# Side-chain swaps in a minibinder against an antibiotic biosynthesis monooxygenase

The target was an antibiotic biosynthesis monooxygenase from Actinomycetes.

Target sequence: MASVVKINVLTVPAEMRDDLERRFAGRAGTVETADGFEWFELLRPVEGTDRYLVYTRWRSEEDFQRWSGQGHGQGQAEVWTFDVVQSAGPAAS

Starting binder sequence: MKILDVADRILDYLRRQDIPQEYKDFLVRVVEHMKREVKKEGIEELDPETRKSLYYVYRLLFFSLLVNVGFEAANKFRDFFERLMAQ

This is the structural model for those sequences.
């Protein structure tokens, strides 16, 4: 079963960017402890978009659904969903 | 309903939540930023462009609650917001 990527697209006012980044850096690790969680990145826009992307990777769609709430905020247009069809890391050094 | 009334309803909701103060303060600052921009532009009504901006704010609040506090807090806020916007 392929890992699933969920990207939350956030519109953040320019003056609140530092505040957002501090809040996400100081979080208590709620998503990282979820069963099936694989990876998290907060991506600051540099070029091509002015929107932040919150990248999360999950072992399965079911694992994501369980974490996001078993009565959860579904069907939101600004959550992009992908299957991971290929992945590679750096060569082990 | 006017955009500032919606914002005040959201602020009242957030201030009543039993969540860590530093996260509550951040969420309040997000809504207060929206209020300042709305007042600066003289916007009163929920026209389509204003409604779109409100949904961007909603998503920032919802996702911040989900990641920083937990799914229960985020879902409660979503339910509140959906009821608010159905009026």
């Amino acid at each position: 079963m392929a890992s699933v990527v969920k990207i939350n697209v956030l519109t953040v006012p320019a003056e609140m960017r530092d505040d957002l980044e501090r809040r996400f850096a100081g979080r208590a690790g709620t998503v990282e402890t979820a069963d099936g969680f694989e990876w998290f990145e907060l991506l600051r826009p540099v070029e091509g978009t002015d929107r932040y992307l919150v990248y999360t990777r999950w072992r399965s769609e079911e694992d994501f659904q369980r974490w996001s709430g078993q009565g959860h905020g579904q069907g939101q247009a600004e959550v992009w969903t992908f299957d991971v069809v290929q992945s590679a890391g750096p060569a082990a050094s | 309903m006017k955009i500032l009334d919606v914002a005040d309803r959201i602020l009242d909701y957030l201030r009543r939540q039993d969540i860590p103060q530093e996260y509550k303060d951040f969420l309040v600052r997000v809504v207060e930023h929206m209020k300042r921009e709305v007042k600066k532009e003289g916007i009163e009504e929920l026209d389509p462009e204003t409604r779109k901006s409100l949904y961007y704010v909603y998503r920032l609040l919802f996702f911040s609650l989900l990641v920083n506090v937990g799914f229960e807090a985020a879902n409660k806020f979503r339910d509140f917001f959906e009821r608010l916007m159905a009026q």

All structures and binding outcomes here were computed predictions, with no experiment behind them.

## Helices 3 and 4 against the target's strands and loops

The first trial, Arg59Leu, replaced an arginine on binder helix 3 that hydrogen-bonded to target Asn8 and formed a salt bridge with target Glu78. The swap was predicted to impair binding severely, so the starting sequence remained the working design. The variant could not be placed reliably on the target, perhaps because leucine offered no hydrogen bonds to these polar surroundings.

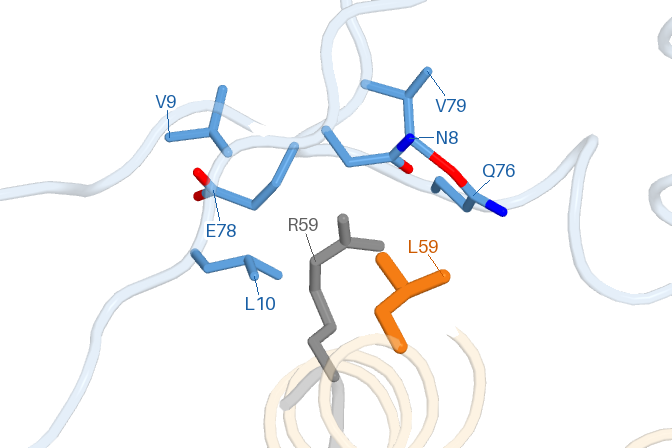
Arg59Leu near target Asn8, Gln76 and Glu78, with the old side chain in gray, the new one in orange and target residues in blue. Dashes in these pictures mark polar contacts in a single prediction; some don't hold up in repeat predictions, and the text doesn't count them.

On binder helix 4, Arg78Lys changed a residue that only grazed target Gly71 and Gly73. Predicted binding stayed about the same, and the swap was not kept. Lysine brushed target His72 instead, so one long, positive side chain apparently served as well as another at this loose contact.

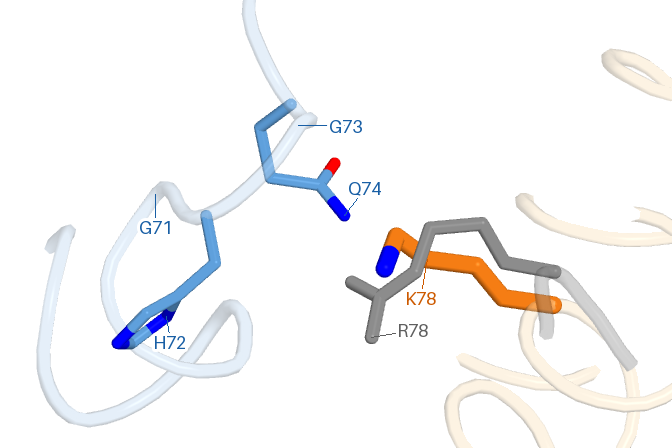
Arg78Lys beside the target stretch from Gly71 to Gln74.

Phe63Thr removed a helix 3 ring that lay against target Asn8, Leu10, Phe24 and Val54. This was predicted to improve binding, and Thr63 entered the working design. Threonine gave up Phe24 but held the other contacts. Elsewhere, binder Tyr23 gained a hydrogen bond to the backbone of target Arg27, binder Val67 reached target Phe40, and binder Phe71 met target Trp67. The smaller side chain may have let the binder settle more comfortably against the strands, with a hydroxyl suited to the nearby asparagine.

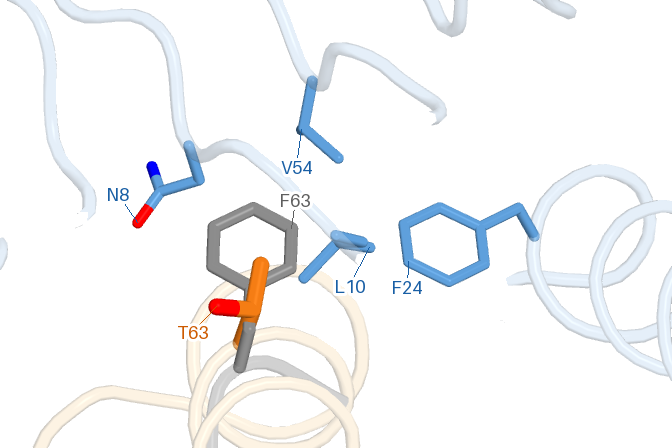
Phe63Thr among target Asn8, Leu10, Phe24 and Val54.

Phe71Ile altered the helix 4 residue resting on target Trp67, Ser68 and Gly69. The trial was predicted to leave binding essentially unchanged, and Phe71 stayed. Isoleucine still touched Trp67 and Ser68, which suggested that an aromatic ring was optional here.

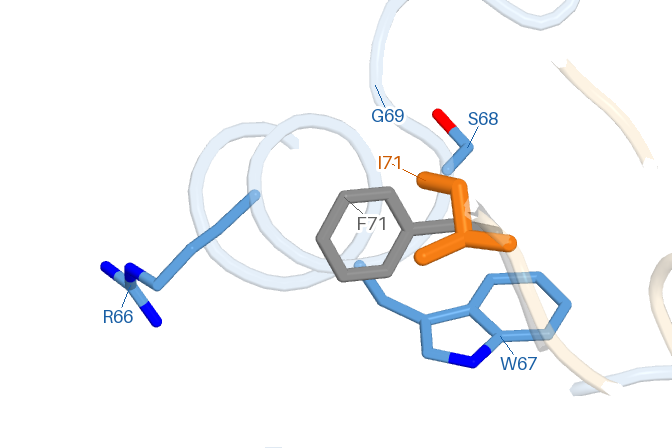
Phe71Ile next to target Trp67, Ser68 and Gly69.

## Helix 2 and the far end of helix 3

Phe26Arg put a charge on binder helix 2, where the phenylalanine had nestled among Met16, Asp19, Leu20 and Arg23 of a target helix. It was predicted to impair binding greatly and was dropped. No dependable bound arrangement emerged. Arginine might have paired with Asp19, but it probably covered the methionine and leucine poorly while bringing positive charge close to Arg23.

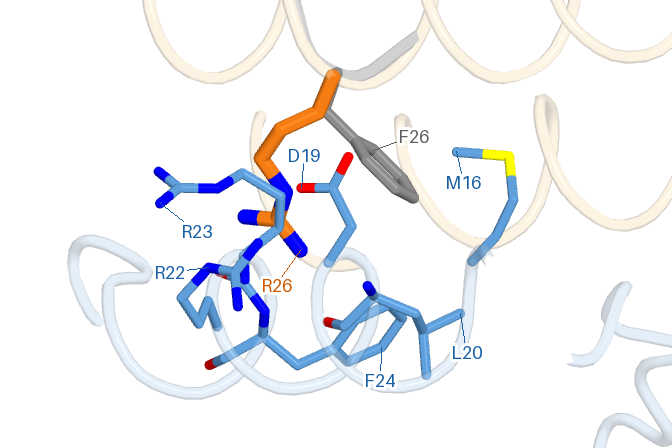
Phe26Arg laid onto the earlier design's pose, with target Met16, Asp19, Leu20 and Arg23.

Near the end of helix 3, Val67Tyr replaced a valine in contact with target Phe24 and Phe40. The swap was predicted to improve binding by a large margin and was carried forward. Tyrosine packed against target Val31, Val54, Thr56 and Trp67, and hydrogen-bonded to target Asn8 and Thr56. Its long ring and polar tip seemed to suit a hydrophobic pocket with polar groups on the strands beneath.

The changes spread along the helix. Binder Tyr58 gained a hydrogen bond to the backbone of target Gln74 and contact with target Gln76 and Ala77, while binder Arg59 lost its bond to target Asn8.

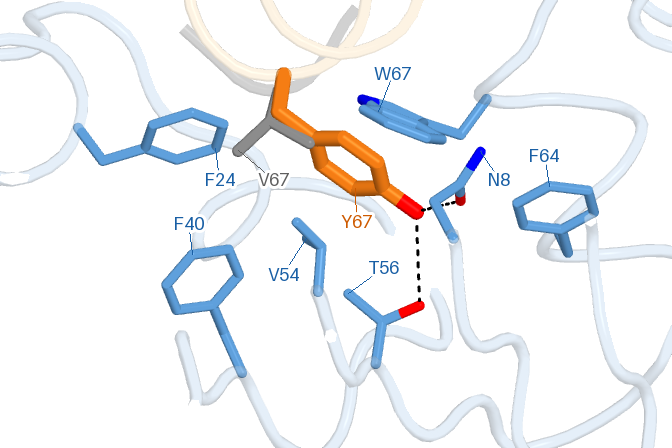
Val67Tyr with target Asn8, Phe24, Phe40, Val54, Thr56 and Trp67.

Back on helix 2, His33Asn exchanged a histidine that touched target Pro13, Glu15 and Met16 and hydrogen-bonded to that glutamate. Little changed in predicted binding, so His33 was retained. Asparagine stayed against Glu15 and Met16 without the hydrogen bond, and binder Phe26 took over a Met16 contact from binder Val30. The lost bond was probably worth little, as is common where water can compete.

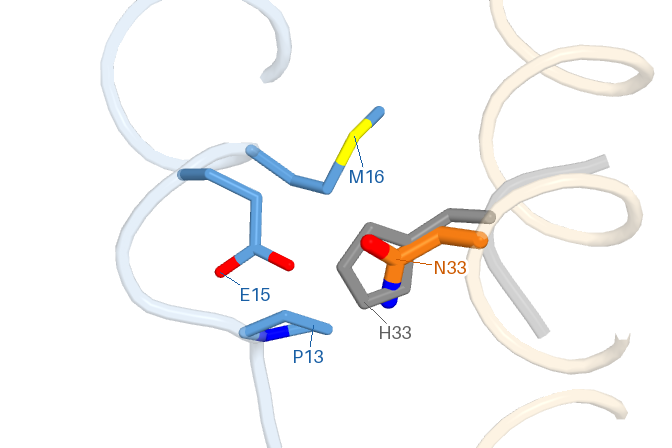
His33Asn beside target Pro13, Glu15 and Met16.

Ser64Thr added a methyl group to a helix 3 serine that scarcely reached target Leu20 and Phe24. The prediction was for about the same binding, and the working design kept serine. Threonine made equally faint contact, so the methyl apparently fitted without contributing. Binder Tyr23 shifted a hydrogen bond from the backbone of target Gly26 to that of Arg23.

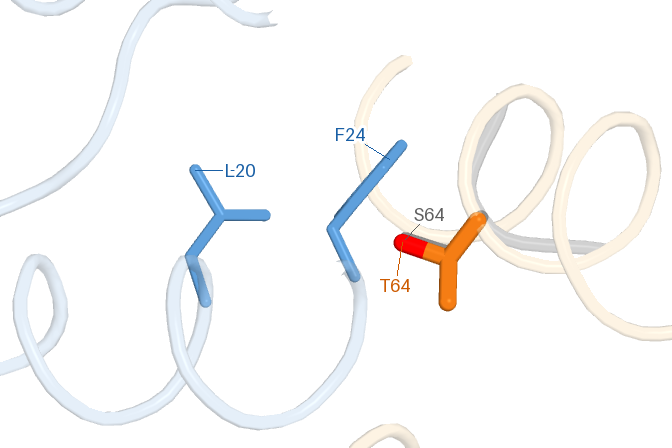
Ser64Thr facing target Leu20 and Phe24.

Tyr67Ile took out the binder tyrosine that bonded to target Asn8 and Thr56 and sat among target Val31, Val54 and Trp67. This trial was predicted to impair binding sharply, and tyrosine stayed. Isoleucine touched target Phe24, Arg27, Phe40 and Val54, and its backbone hydrogen-bonded to target Thr30. Binder Arg59 regained its bond to target Asn8, but binder Tyr55 and Tyr58 lost contacts with the target loop around Gln76. The short, branched side chain likely could not fill the pocket as the ring had.

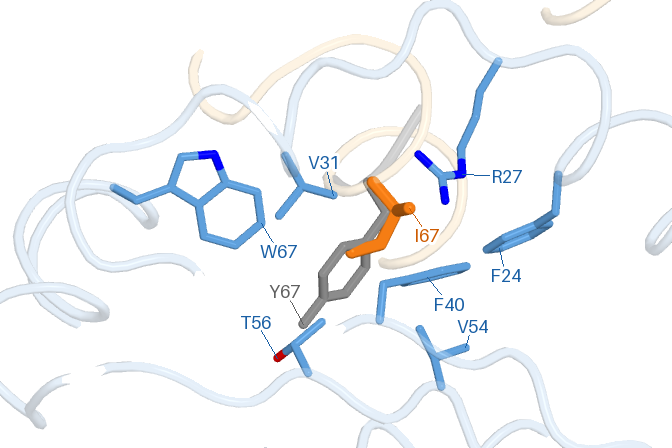
Tyr67Ile among target Phe24, Arg27, Phe40, Val54 and Thr56.

Ser64Leu placed a bigger, hydrophobic residue where the helix 3 serine had skimmed target Leu20 and Phe24. It was predicted to impair binding and was set aside. Leucine did pack against both residues, and binder Tyr23 and Phe26 also gained contacts, so the contacts alone did not explain the result. One possibility was that the gap took serine or threonine easily but leucine only with strain.

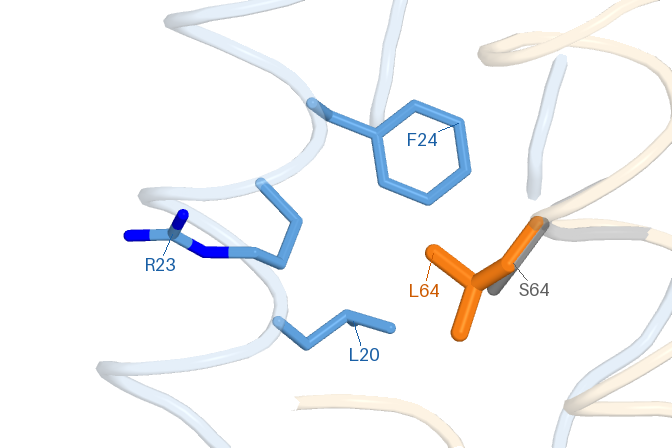
Ser64Leu near target Leu20, Arg23 and Phe24.

Arg29Asn neutralized a helix 2 arginine that formed a salt bridge with target Asp19 while lying near the positive target Arg23. Binding was predicted to hold roughly steady, and Arg29 remained. Asparagine made only glancing contact with target Met16 and Asp19. Binder Phe26 and Leu60 picked up target Met16 and Val12, respectively, and binder Tyr23 stopped packing against target Arg27. Losing an attraction and a repulsion together may have evened out.

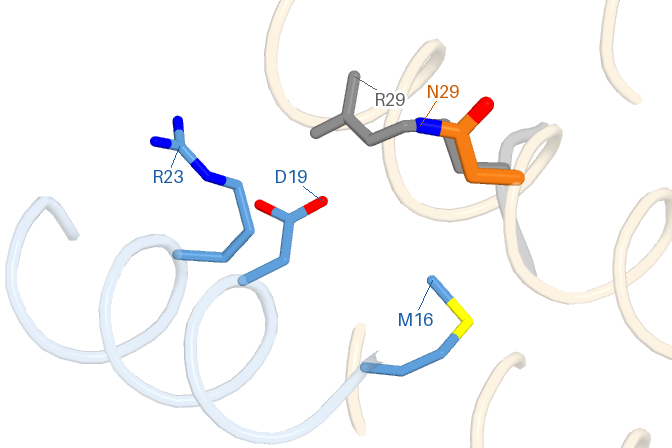
Arg29Asn with target Met16, Asp19 and Arg23.

## The face of helix 3

Leu60Arg changed a helix 3 leucine that leaned on Leu10 in a target strand. The swap was predicted to impair binding drastically and went no further. With no trustworthy placement of the binder, there were no new contacts to inspect. Burying a charge against a hydrophobic patch was the likely cost.

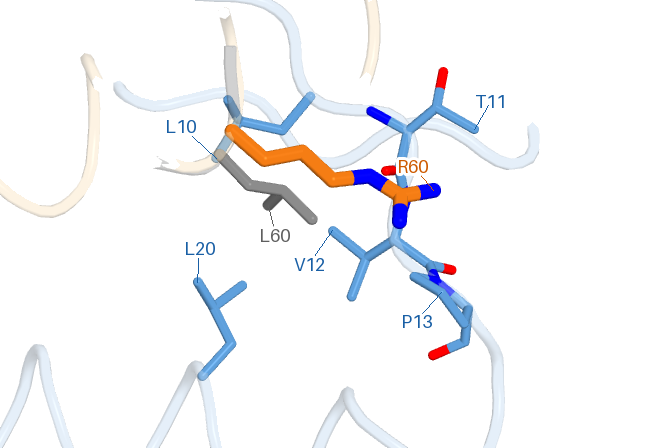
Leu60Arg superimposed on the earlier design's pose, near target Leu10, Val12 and Leu20.

Tyr67Leu put leucine in place of the binder ring that spanned target Val31, Val54 and Trp67 and bonded to target Asn8 and Thr56. A large impairment of binding was predicted, leaving Tyr67 in the working design. Leucine touched target Phe24, Val31, Val54 and Trp67, and its backbone bonded to target Thr30, but the side-chain hydrogen bonds were gone. As with isoleucine, binder Tyr55 and Tyr58 lost contacts around target Gln76. Hydrophobicity alone therefore seemed insufficient, and tyrosine may have helped seat the whole helix.

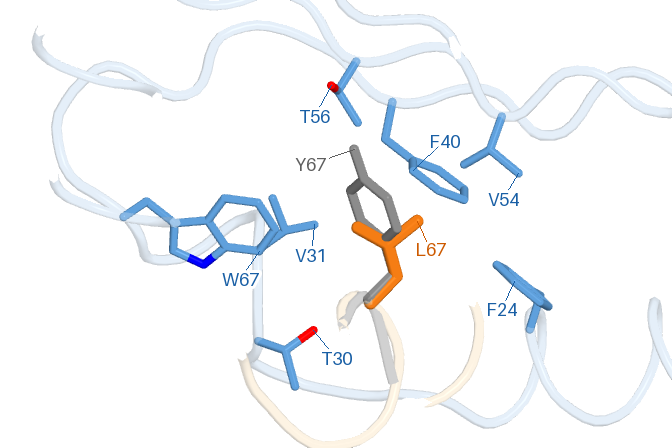
Tyr67Leu with target Phe24, Thr30, Val31, Val54 and Trp67.

Arg59Ser shortened a helix 3 arginine that by now touched target Ala77, bonded to the backbone of target Gln76 and formed a salt bridge with target Glu78, while sitting close to target Arg51. The trial was predicted to improve binding, and Ser59 joined the working design. Serine kept the Ala77 contact and hydrogen-bonded to the backbone of Glu78. The repulsion with Arg51 disappeared, as did the like-charge approaches of binder Arg29 to target Arg23 and binder Glu37 to target Glu15. Binder Phe26 gained target Met16, while binder Tyr67 lost its bond to target Asn8.

The salt bridge thus appeared dispensable. Leucine's earlier result may have reflected its greasy bulk beside a polar loop, although that swap was made before Thr63 and Tyr67 were present.

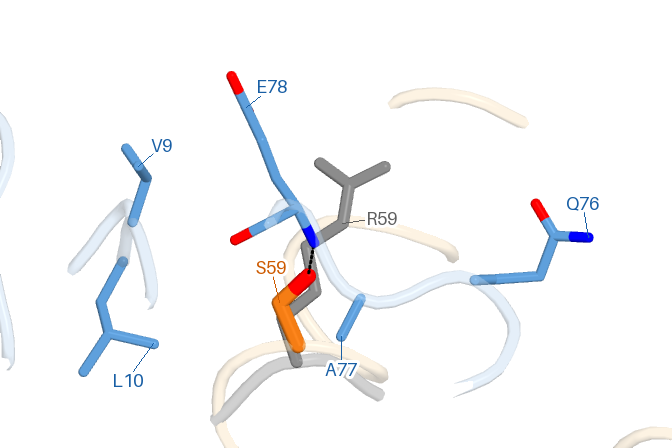
Arg59Ser beside target Gln76, Ala77 and Glu78.

Leu60Met exchanged the binder leucine on target Leu10 for a more flexible hydrophobic residue. It made no real difference to predicted binding and was not adopted. Methionine kept Leu10 and extended to target Val12 and Pro13, but binder Phe26 lost target Met16 and binder Glu37 again approached target Glu15. Taken with the arginine trial, this suggested that nonpolar character mattered more than exact shape.

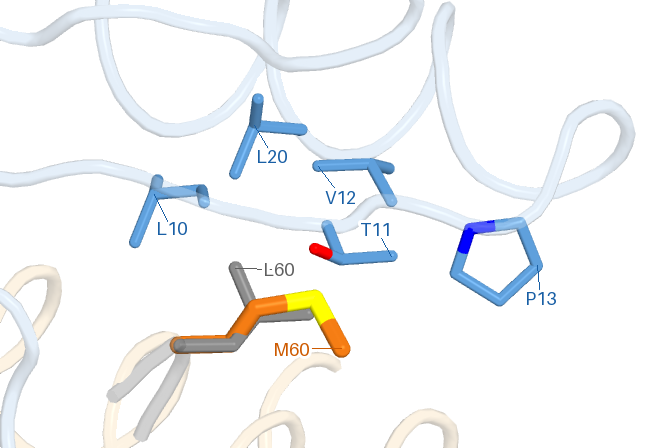
Leu60Met near target Leu10, Val12 and Pro13.

## Aromatic residues around the interface

Phe26Trp enlarged the helix 2 ring lying across target Met16, Asp19, Leu20 and Arg23. Predicted binding was about level, so phenylalanine stayed. Tryptophan contacted the same residues, and binder Glu37 came near the like-charged target Glu15. Either aromatic ring apparently covered this patch adequately.

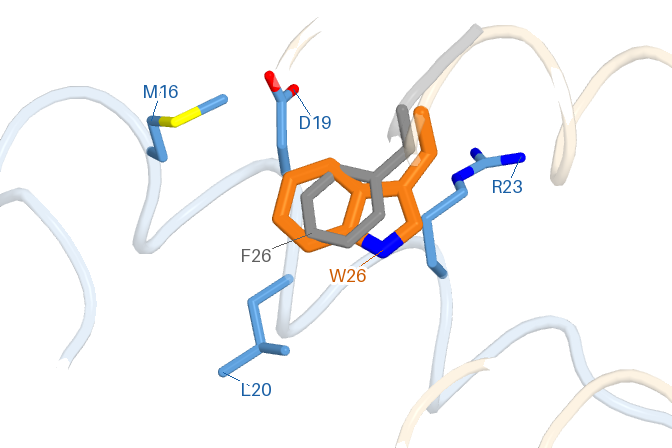
Phe26Trp against target Met16, Asp19, Leu20 and Arg23.

Phe71Leu removed the helix 4 ring from its place on target Trp67, Ser68 and Gly69. The swap was predicted neither to improve nor to impair binding appreciably, and it was not carried forward. Leucine touched only Ser68, and binder Asn75 lost its hydrogen bond to that residue's backbone. Binder Tyr67 gained target Phe40 but lost its bond to target Thr56. Position 71 again seemed tolerant, and the value of Tyr67 probably did not hang on any single hydrogen bond.

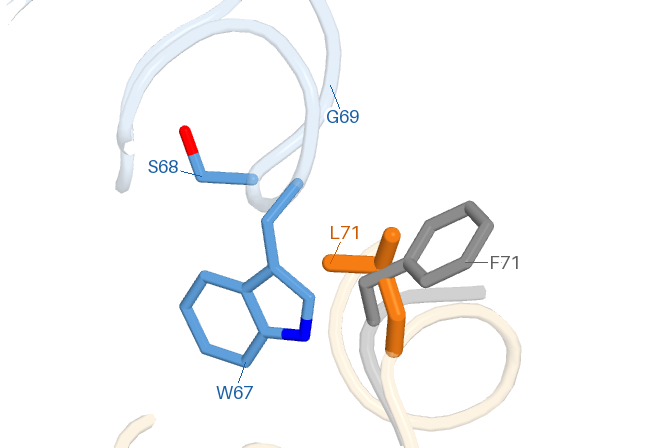
Phe71Leu beside target Trp67, Ser68 and Gly69.

On helix 3, Tyr56His replaced a tyrosine resting on target Thr11. Binding was predicted to be much as before, and Tyr56 was kept. Histidine made the same contact, so a smaller ring was presumably enough.

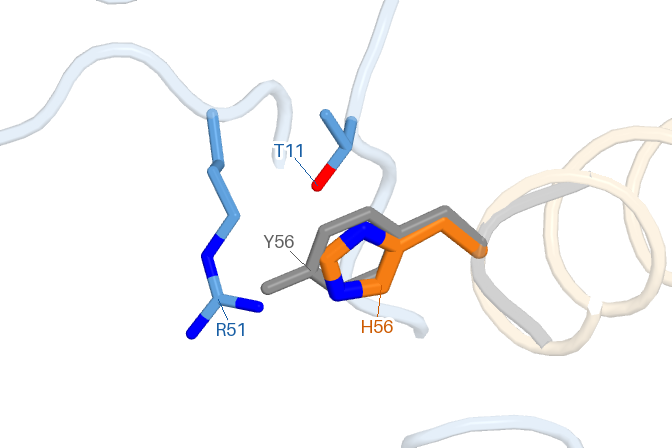
Tyr56His with target Thr11 and Arg51.

## The whole interface

The best design carried Arg59Ser, Phe63Thr and Val67Tyr, all on helix 3, and was predicted to bind far better than the start, with a confidently modelled interface.

Final binder sequence: MKILDVADRILDYLRRQDIPQEYKDFLVRVVEHMKREVKKEGIEELDPETRKSLYYVYSLLFTSLLYNVGFEAANKFRDFFERLMAQ

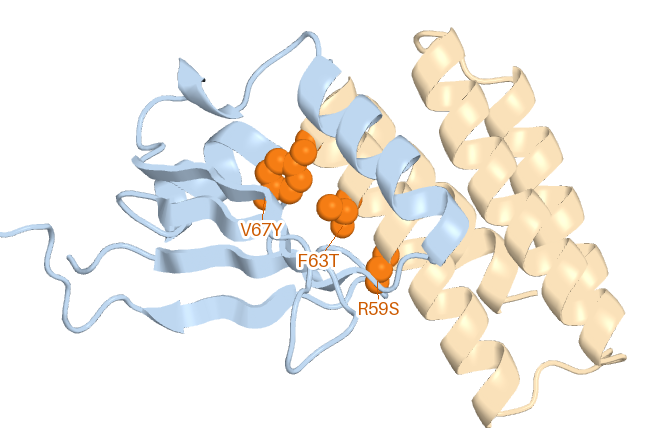
The final complex, with the target in pale blue, the binder in pale orange and the side chains that differ from the start as orange spheres.

Above all, the predictions favored tyrosine at binder position 67, reaching among target Val31, Val54, Thr56 and Trp67. It came with contacts between binder Tyr58 and the target loop around Gln76, and valine, isoleucine and leucine all fared far worse. Nearby, the predictions favored small polar side chains: threonine at binder position 63 over target Asn8 and Leu10, serine at 59 beside the backbone of target Glu78, and serine or threonine at 64.

They also favored an aromatic ring at binder position 26, against the target helix around Leu20, and leucine or methionine at 60, against target Leu10. Binder positions 29, 33, 56, 71 and 78 tolerated the swaps tried. For predicted binding, the choices to avoid were arginine at the hydrophobic positions 26 and 60, leucine at 59 or 64, a bulky phenylalanine at 63, and a shorter aliphatic residue in place of Tyr67.